# Antibody variants against a DUF4224 domain-containing protein

Target, a DUF4224 domain-containing protein from Pseudomonadota: MSIFLDDDDVARLAGTKIKSRQVAQLRIMGILFYINAAGRPVVPRSAVEGNNQPLNQDQSWTPNVLKHG

Starting antibody Fv, numbered sequentially along each chain: VH: QVQLQQSGPRLVRPSQTLSLTCAISGDSVSRDFAASSWIRQSPSRGLEWLGRTSYKLEWKNDYAVSVKSRITVNPDTSRNQFTLQLNSVTPEDTALYYCARASETGGVISQNLLHYWGQGTLVTVSS VL: QSALTQPASVSGSPGQSITISCTGTSSDIDDYNLVNWYQQHPDKAPKVLLYENSFRASGVSSRFSGSKSGNTASLTISGLQAEDQADYHCSSPTDDGTIVFGGGTKLTVL

Predicted structure:
């Protein structure tokens, strides 16, 4: 079993077969990935299995009350 | 933080091999997915990507079709550098040569993004 | 022929907005390719400006923006300043894992 998702798995995860849209969707989902030489996202299997997704990948904003105190 | 320093001869005779070296500081040549590339620039052709070496599980090289028969790009992990060898040069290979390296941008390493560049080496191929 | 096509030159006055186009065949720039943009001042190496069609590299002013539609990527510079005078290059990966560049655009600030 490869340590990376195959193309069908990535398409299923991102909801599209189009690589530029896959990249955009993976960024929105906060999933760890790399972009290979052909511009395709490469997703480690560990990035999606169990509770291995990075916590707090999305930047949470600080409420204005806390920033501007 | 990452710096690329180029070295090599600036004059090469026709039919000889052009050899350039790019030393990396602040990162490892073997960092996963981080591609190390050579690019050249001339008034007639503009920027022209020549090739790269990269590591993921094993070393992989990719070369531009126009130079594929004459080019080799090699990593040197012990010296943390990578080299360009271009065989059988002609005056048409006269150009400003750059090394470049991918790095993380927006949390993602992209092998086709040339993030760090060396200072450039003008190589003249002439008798 | 399969190179990315950019205008050879563009000019504008300080404060104006200008747009630089980068057009390829459907195999070079289409809905699925990610275009990068580089800025190059005289006698200096290029530096990354935009990546993945529209994201700005660290330290790049919000006056620089990018978009892509069909086979054409566009770089827009708003509030043009003297220091924006430089060469601008687009690039795209190919399916074979190589990189193609546009011919470059010289921007002159009048």
């Amino acid at each position: 079993m490869s340590i990376f998702l195959d193309d069908d798995d990535v398409a299923r995860l991102a909801g599209t077969k189009i690589k530029s849209r896959q990249v955009a969707q993976l960024r929105i989902m906060g999933i760890l990935f790399y972009i290979n030489a052909a511009g395709r996202p490469v997703v480690p299997r560990s990035a999606v299995e169990g509770n291995n997704q990075p916590l707090n990948q999305d930047q949470s904003w600080t409420p204005n009350v806390l920033k501007h105190g | 933080q990452v710096q690329l320093q180029q070295s090599g001869p600036r004059l090469v005779r026709p039919s000889q091999t052009l050899s350039l070296t790019c030393a990396i500081s602040g990162d490892s040549v073997s960092r996963d997915f981080a591609a190390s590339s050579w690019i050249r620039q001339s008034p007639s052709r503009g920027l022209e990507w020549l090739g790269r070496t990269s590591y993921k599980l094993e070393w992989k090289n990719d070369y531009a079709v126009s130079v594929k028969s004459r080019i080799t790009v090699n990593p040197d992990t012990s010296r943390n550098q990578f080299t360009l060898q271009l065989n059988s040069v002609t005056p048409e290979d006269t150009a400003l040569y750059y090394c470049a390296r991918a790095s993380e941008t927006g949390g993602v390493i992209s092998q086709n993004l040339l993030h760090y560049w060396g200072q450039g080496t003008l190589v003249t191929v002439s008798s | 022929q399969s190179a990315l096509t950019q205008p050879a030159s563009v000019s504008g006055s300080p404060g104006q907005s200008i747009t630089i186009s980068c057009t390829g065949t459907s195999s070079d720039i289409d809905d699925y390719n990610l275009v990068n943009w580089y800025q190059q001042h005289p006698d200096k190496a290029p530096k990354v400006l935009l990546y993945e069609n529209s994201f700005r590299a660290s330290g790049v002013s919000s006056r620089f923006s990018g978009s892509k539609s069909g086979n054409t990527a566009s770089l827009t510079i708003s509030g043009l300043q003297a220091e924006d005078q430089a060469d601008y290059h687009c690039s795209s990966p190919t399916d074979d894992g190589t990189i193609v560049f546009g011919g470059g655009t010289k921007l002159t600030v009048l």

All structures and binding effects described here are computed predictions, not experimental measurements.

## Trial 1: Heavy S110D

Heavy S110D, in CDR-H3, strengthened the modelled interaction and became the running best. Aspartate lay against target I35 just as serine had, and the differences appeared nearby. Heavy I109 now met target Y34 and heavy N112 met target A37, while light E52 left target I35. Aspartate may have seated the loop better along the target's strand, although no charge pairing accounted for the gain.

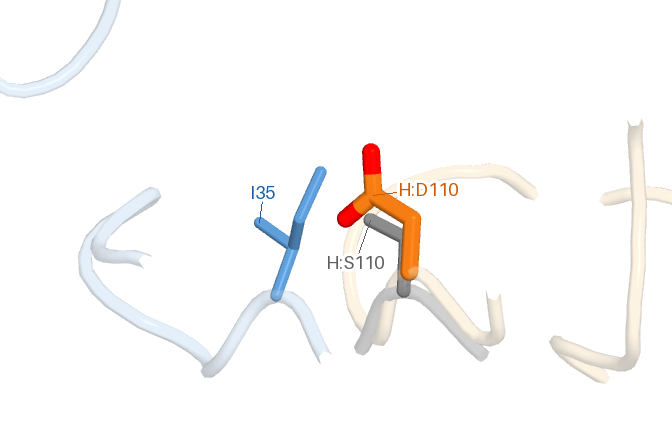
Heavy S110D beside target I35, with the old side chain in gray, the new one in orange and the target in blue. These views use one predicted model apiece and draw its polar contacts as dashes; the discussion ignores those that don't recur across predictions.

## Trial 2: Light Y32R

With light Y32R in CDR-L1, the modelled interaction was essentially unchanged, and the running best stood. Tyrosine had rested against target I18. Arginine kept that contact, reached target K19 and formed a main-chain hydrogen bond with target S20. The cost of placing a positive charge beside a lysine may have offset these additions.

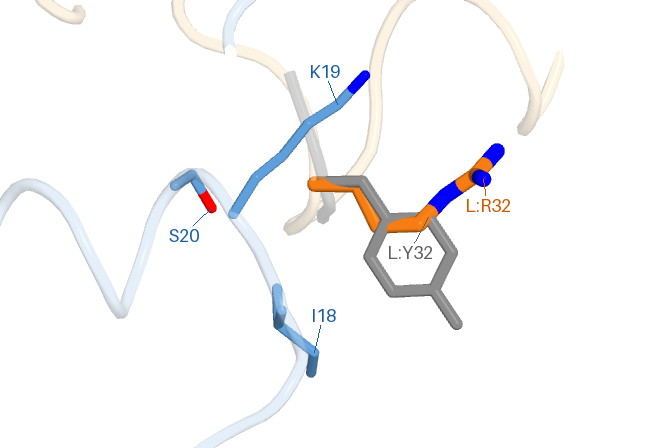
Light Y32R with target I18, K19 and S20.

## Trial 3: Heavy D110L

The modelled interaction became much weaker with heavy D110L in CDR-H3, so aspartate stayed. The complex could not be placed reliably, leaving leucine's contacts unknown. Although its neighbor, target I35, was hydrophobic, the three residues seen at this position suggested a preference for a small polar or acidic side chain.

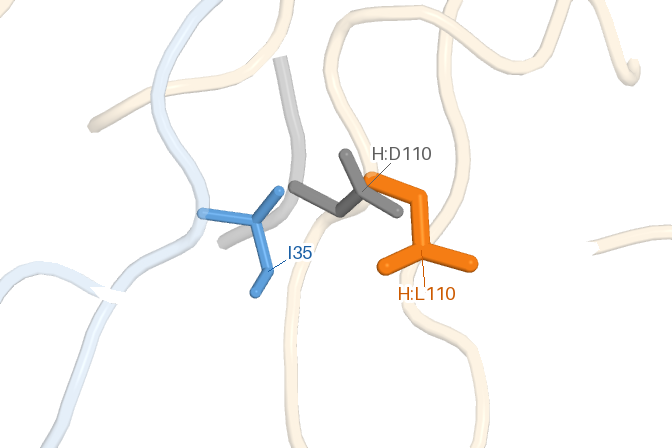
Heavy D110L next to target I35.

## Trial 4: Light Y32D

Light Y32D, in CDR-L1, gave a stronger modelled interaction and joined heavy S110D in the running best. The position traded tyrosine's contact with target I18 for one with target K19. No salt bridge was assigned, but attraction to the lysine would explain why aspartate helped where arginine, despite its extra contacts, had not.

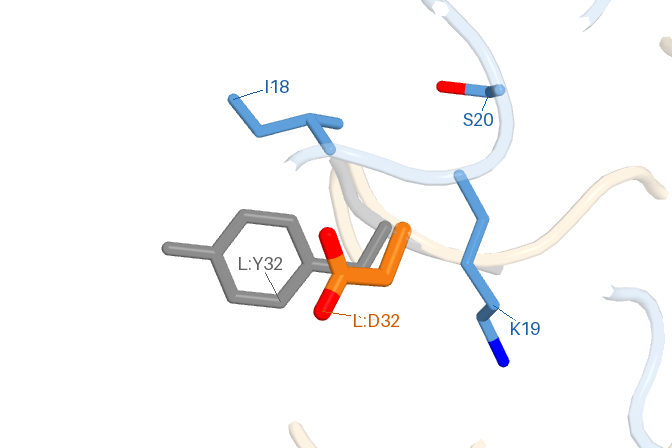
Light Y32D alongside target I18, K19 and S20.

## Trial 5: Heavy L57S, light N33S and light P93A

Together, heavy L57S in CDR-H2, light N33S in CDR-L1 and light P93A in CDR-L3 greatly weakened the modelled interaction and were dropped. In the running best, the leucine had touched target I3, the asparagine had hydrogen-bonded to target K19, and the proline had rested on target G39. Smaller side chains may have loosened all these sites, but there was no dependable pose to check, and no substitution could be singled out.

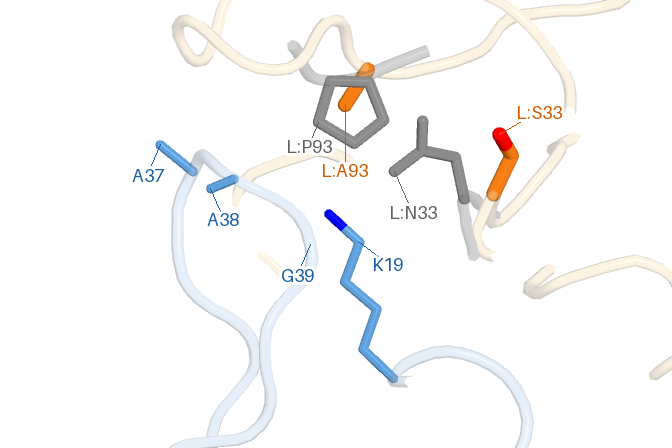
Light P93A and light N33S with target K19, A37, A38 and G39.

## Trial 6: Heavy D32N and heavy F33L

The CDR-H1 pair heavy D32N and F33L left the modelled interaction far weaker, and neither was kept. Heavy position 32 had no persistent target contact before or after. The ring of heavy F33, however, had spanned target F4, Y34 and V42, whereas leucine reached only Y34. Poorer coverage of this hydrophobic patch was the likelier cause, though the lost charge at heavy 32 could also have mattered.

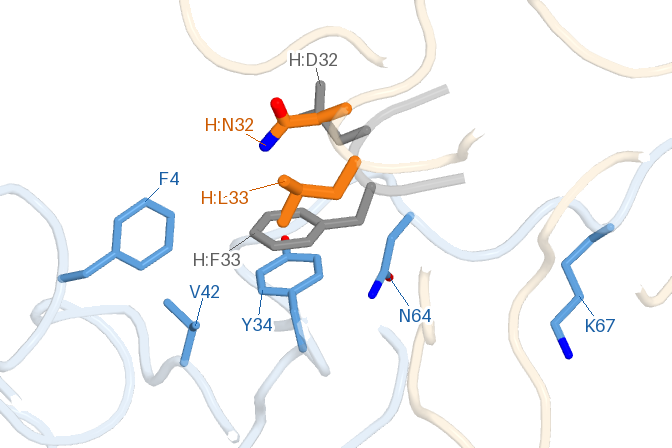
Heavy F33L and heavy D32N, with target residues including F4, Y34 and V42.

## Trial 7: Heavy I109L, light L34Q and light T94M

Combining heavy I109L in CDR-H3, light L34Q in CDR-L1 and light T94M in CDR-L3 weakened the modelled interaction, leaving the running best in place. Heavy L109 preserved the contact with target Y34 and the backbone pairing with target I35, and light 94 remained peripheral. Light Q34 kept target S20 but lost V23, plausibly because an amide suited that nonpolar helix residue less well than leucine. The pose also moved, breaking the hydrogen bond from light N33 to target K19, so the cause remained uncertain.

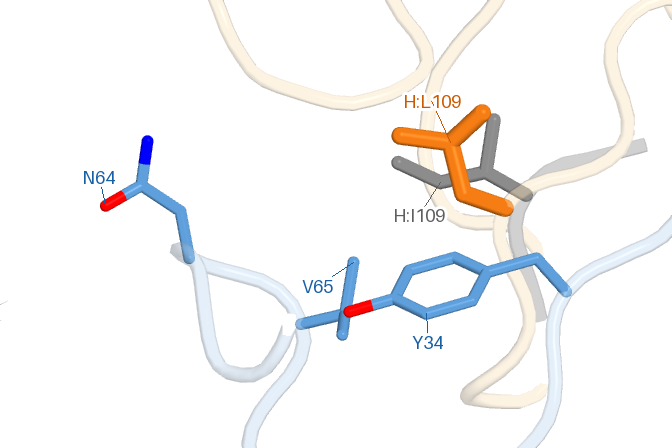
Heavy I109L with target Y34, N64 and V65.

## Trial 8: Light E52Y

Light E52Y, in CDR-L2, made the modelled interaction much weaker and was discarded. Glutamate had formed a salt bridge with R27 on the target's helix. No trustworthy pose emerged for tyrosine, so either the missing charge or the added bulk could have been responsible.

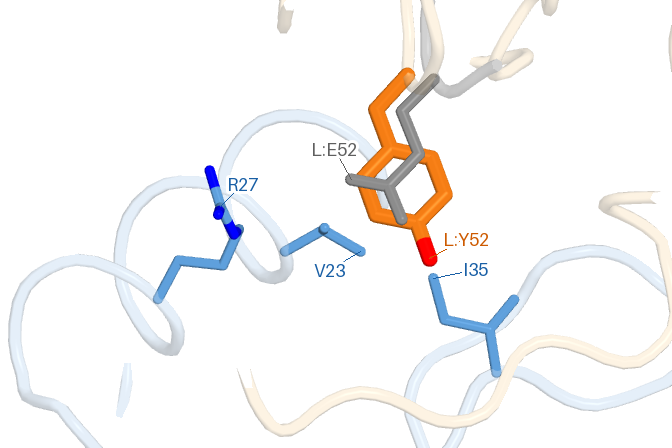
Light E52Y near target V23, R27 and I35.

## Trial 9: Heavy F33P

After heavy F33P in CDR-H1, the modelled interaction weakened sharply, and phenylalanine was retained. Proline made no lasting contact with the target, abandoning the patch formed by F4, Y34 and V42. Heavy Q111 also lost its hydrogen bond to the backbone of target A37. This single substitution supported the reading of trial 6, although proline may additionally have distorted the loop.

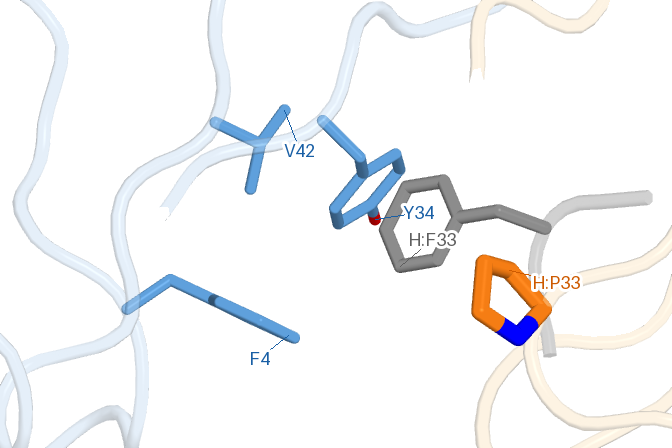
Heavy F33P with target F4, Y34 and V42.

## Trial 10: Light E52S

Light E52S, in CDR-L2, produced a far weaker modelled interaction and was set aside. Serine still hydrogen-bonded to target R27, but the salt bridge was gone, the binder shifted, and light D95 lost its own salt bridge to target K19. Since small and large neutral residues had both fared badly, glutamate's charge was probably what mattered.

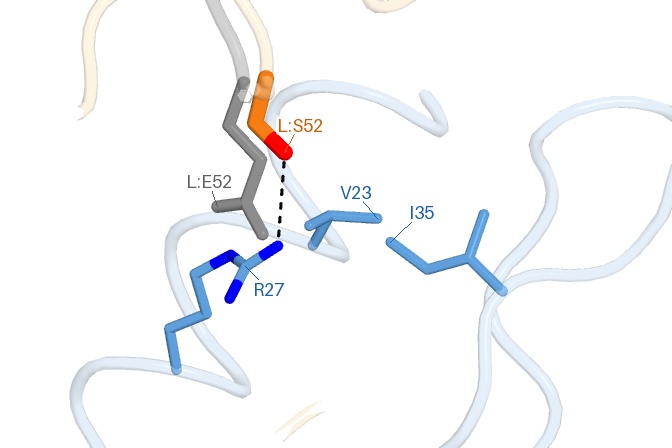
Light E52S beside target V23, R27 and I35.

## Trial 11: Heavy D32Y and heavy N112L

With heavy D32Y in CDR-H1 and heavy N112L in CDR-H3, the modelled interaction was much weaker, and the running best was unchanged. The tyrosine gained a contact with target Y34. The leucine still touched target A37 but could not reproduce asparagine's hydrogen bond to the backbone of target N36. In the altered pose, heavy R52 left target A37 and light L34 left target V23. Losing the amide may have unseated CDR-H3, but neither substitution was tested alone.

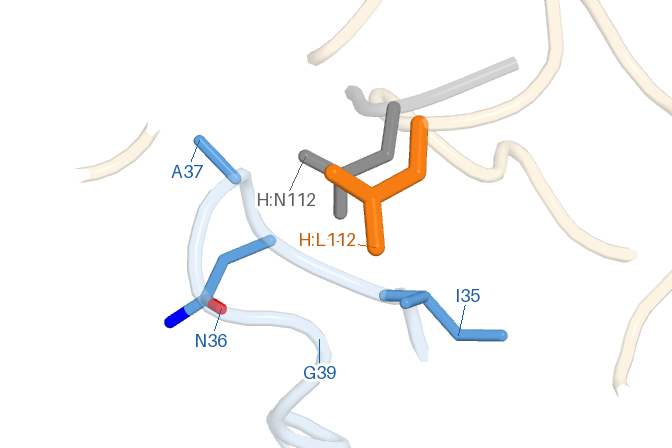
Heavy N112L with target I35, N36, A37 and G39.

## Trial 12: Heavy G107N and light F55L

Heavy G107N in CDR-H3 and light F55L in CDR-L2 strengthened the modelled interaction, and both entered the running best. Neither position had previously engaged the target consistently. The asparagine now hydrogen-bonded to the backbone of target G30 and paired its main chain with target F33, while the leucine lay against target R27.

As the pose adjusted, heavy T105 replaced heavy G106 in hydrogen bonding to target R27. Longer strand pairing and closer enclosure of the arginine were both plausible contributors, and their shares could not be separated.

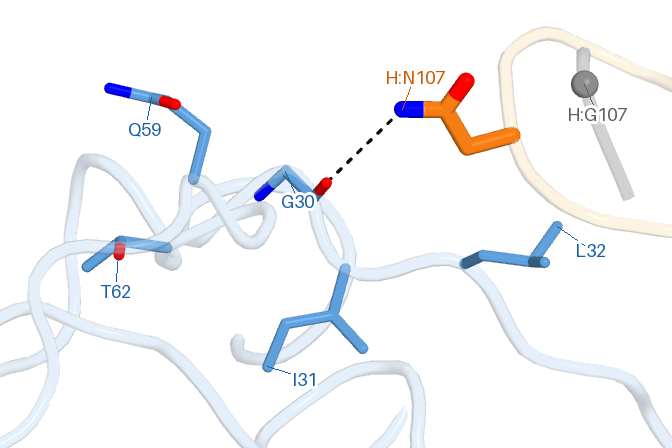
Heavy G107N, with target residues including G30, I31 and L32.

## Trial 13: Heavy K56L and light L34W

The modelled interaction weakened when heavy K56L in CDR-H2 was paired with light L34W in CDR-L1, so neither was carried forward. Leucine touched target F4 as lysine had. Tryptophan kept target S20 and V23 and extended to I35 and G39, but heavy Q111 lost its hydrogen bond to the backbone of target A37. The large ring may have crowded CDR-H3, though the contacts did not clearly explain the result.

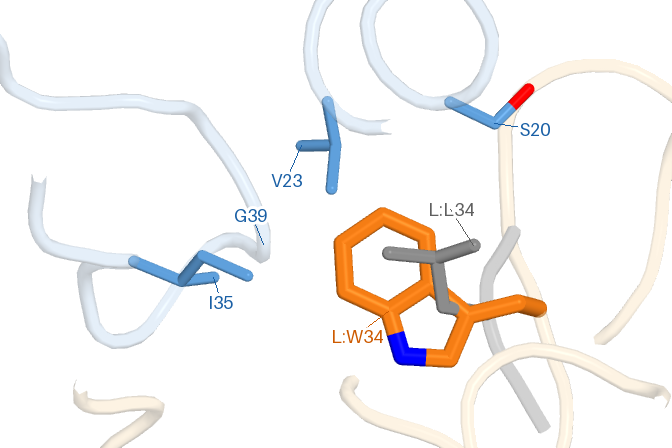
Light L34W with target S20, V23, I35 and G39, the previous binder superposed on the new pose.

## Trial 14: Heavy F33A and light N33W

Heavy F33A in CDR-H1 with light N33W in CDR-L1 yielded a weaker modelled interaction, and the running best held. Alanine retained target Y34 but lost N36 and V42, while light 33 only grazed the target before and after. Heavy Q111 and N112 also lost interactions with target A37. The result fitted the earlier removals of the heavy F33 ring, although the tryptophan may have contributed.

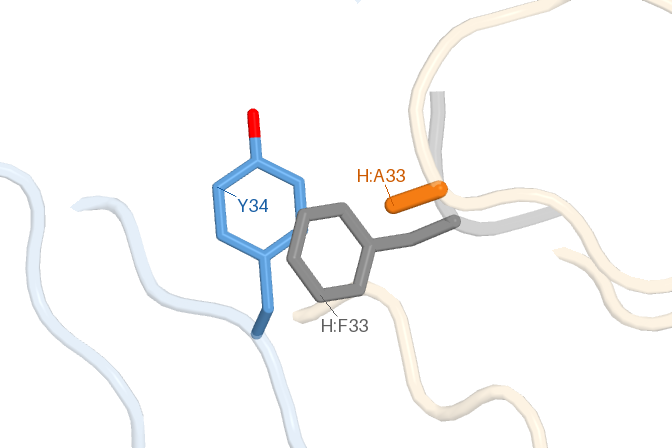
Heavy F33A beside target Y34, the previous binder superposed on the new pose.

## Trial 15: Heavy D32L, heavy S103G and heavy Q111V

Heavy D32L in CDR-H1, together with heavy S103G and Q111V in CDR-H3, made the modelled interaction stronger and became the running best. Leucine settled against target Y34, which aspartate had only brushed, and heavy 103 had no stable target contact in either form. Valine gave up glutamine's contacts with target A37 but preserved the backbone pairing with target I35 and the contact with N36. Heavy L57 took over target F4 from heavy K56.

Added hydrophobic packing and valine's preference for strand conformations could both have helped. Neither was isolated, and reaching target Y34 from heavy 32 had not been sufficient in trial 11.

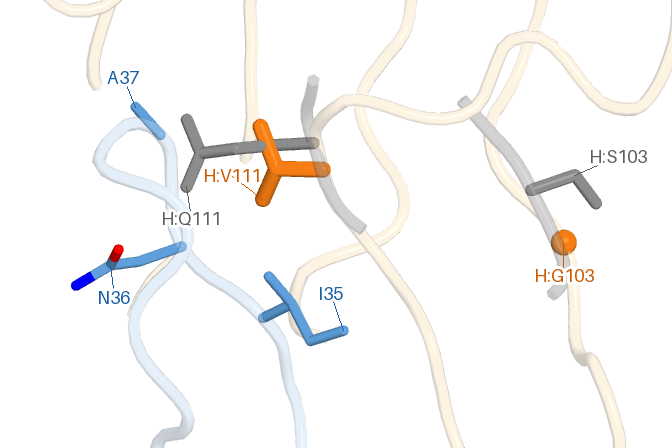
Heavy Q111V and heavy S103G with target I35, N36 and A37.

## The overall best design

The best design came from trial 15, with a modelled interaction far stronger than the starting design's. It carried heavy D32L, S103G, G107N, S110D and Q111V, plus light Y32D and F55L, and its interface was predicted with confidence.

Final sequence: VH: QVQLQQSGPRLVRPSQTLSLTCAISGDSVSRLFAASSWIRQSPSRGLEWLGRTSYKLEWKNDYAVSVKSRITVNPDTSRNQFTLQLNSVTPEDTALYYCARAGETGNVIDVNLLHYWGQGTLVTVSS VL: QSALTQPASVSGSPGQSITISCTGTSSDIDDDNLVNWYQQHPDKAPKVLLYENSLRASGVSSRFSGSKSGNTASLTISGLQAEDQADYHCSSPTDDGTIVFGGGTKLTVL

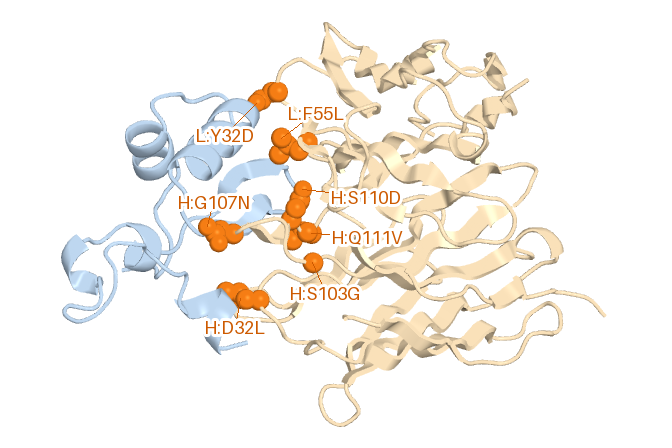
The final complex, with the target in pale blue, the binder in pale orange and side chains that differ from the start as orange spheres.

## What this target wants from a binder

The predictions favored a CDR-H3 that paired its backbone with the target strand at F33 and I35, through heavy N107, I109 and V111. Aspartate was the best residue tried at heavy 110, and asparagines at heavy 107 and 112 supplied hydrogen bonds to the target's backbone. Alongside, nonpolar side chains covered the target's hydrophobic surface: heavy F33 on Y34 and V42, heavy L32 on Y34, and heavy L57 on I3 and F4.

At the target's helix, the predictions favored acidic partners for basic residues, with light E52 facing R27 and light D32 near K19. Leucines at light 34 and 55 completed that surface in the best design.

The clearest things to avoid were neutral residues at light 52, leucine at heavy 110 and loss of the ring at heavy 33. Combined substitutions argued more tentatively against removing the amide at heavy 112 or placing a polar or very bulky residue at light 34. Extra contacts alone did not ensure stronger predicted binding.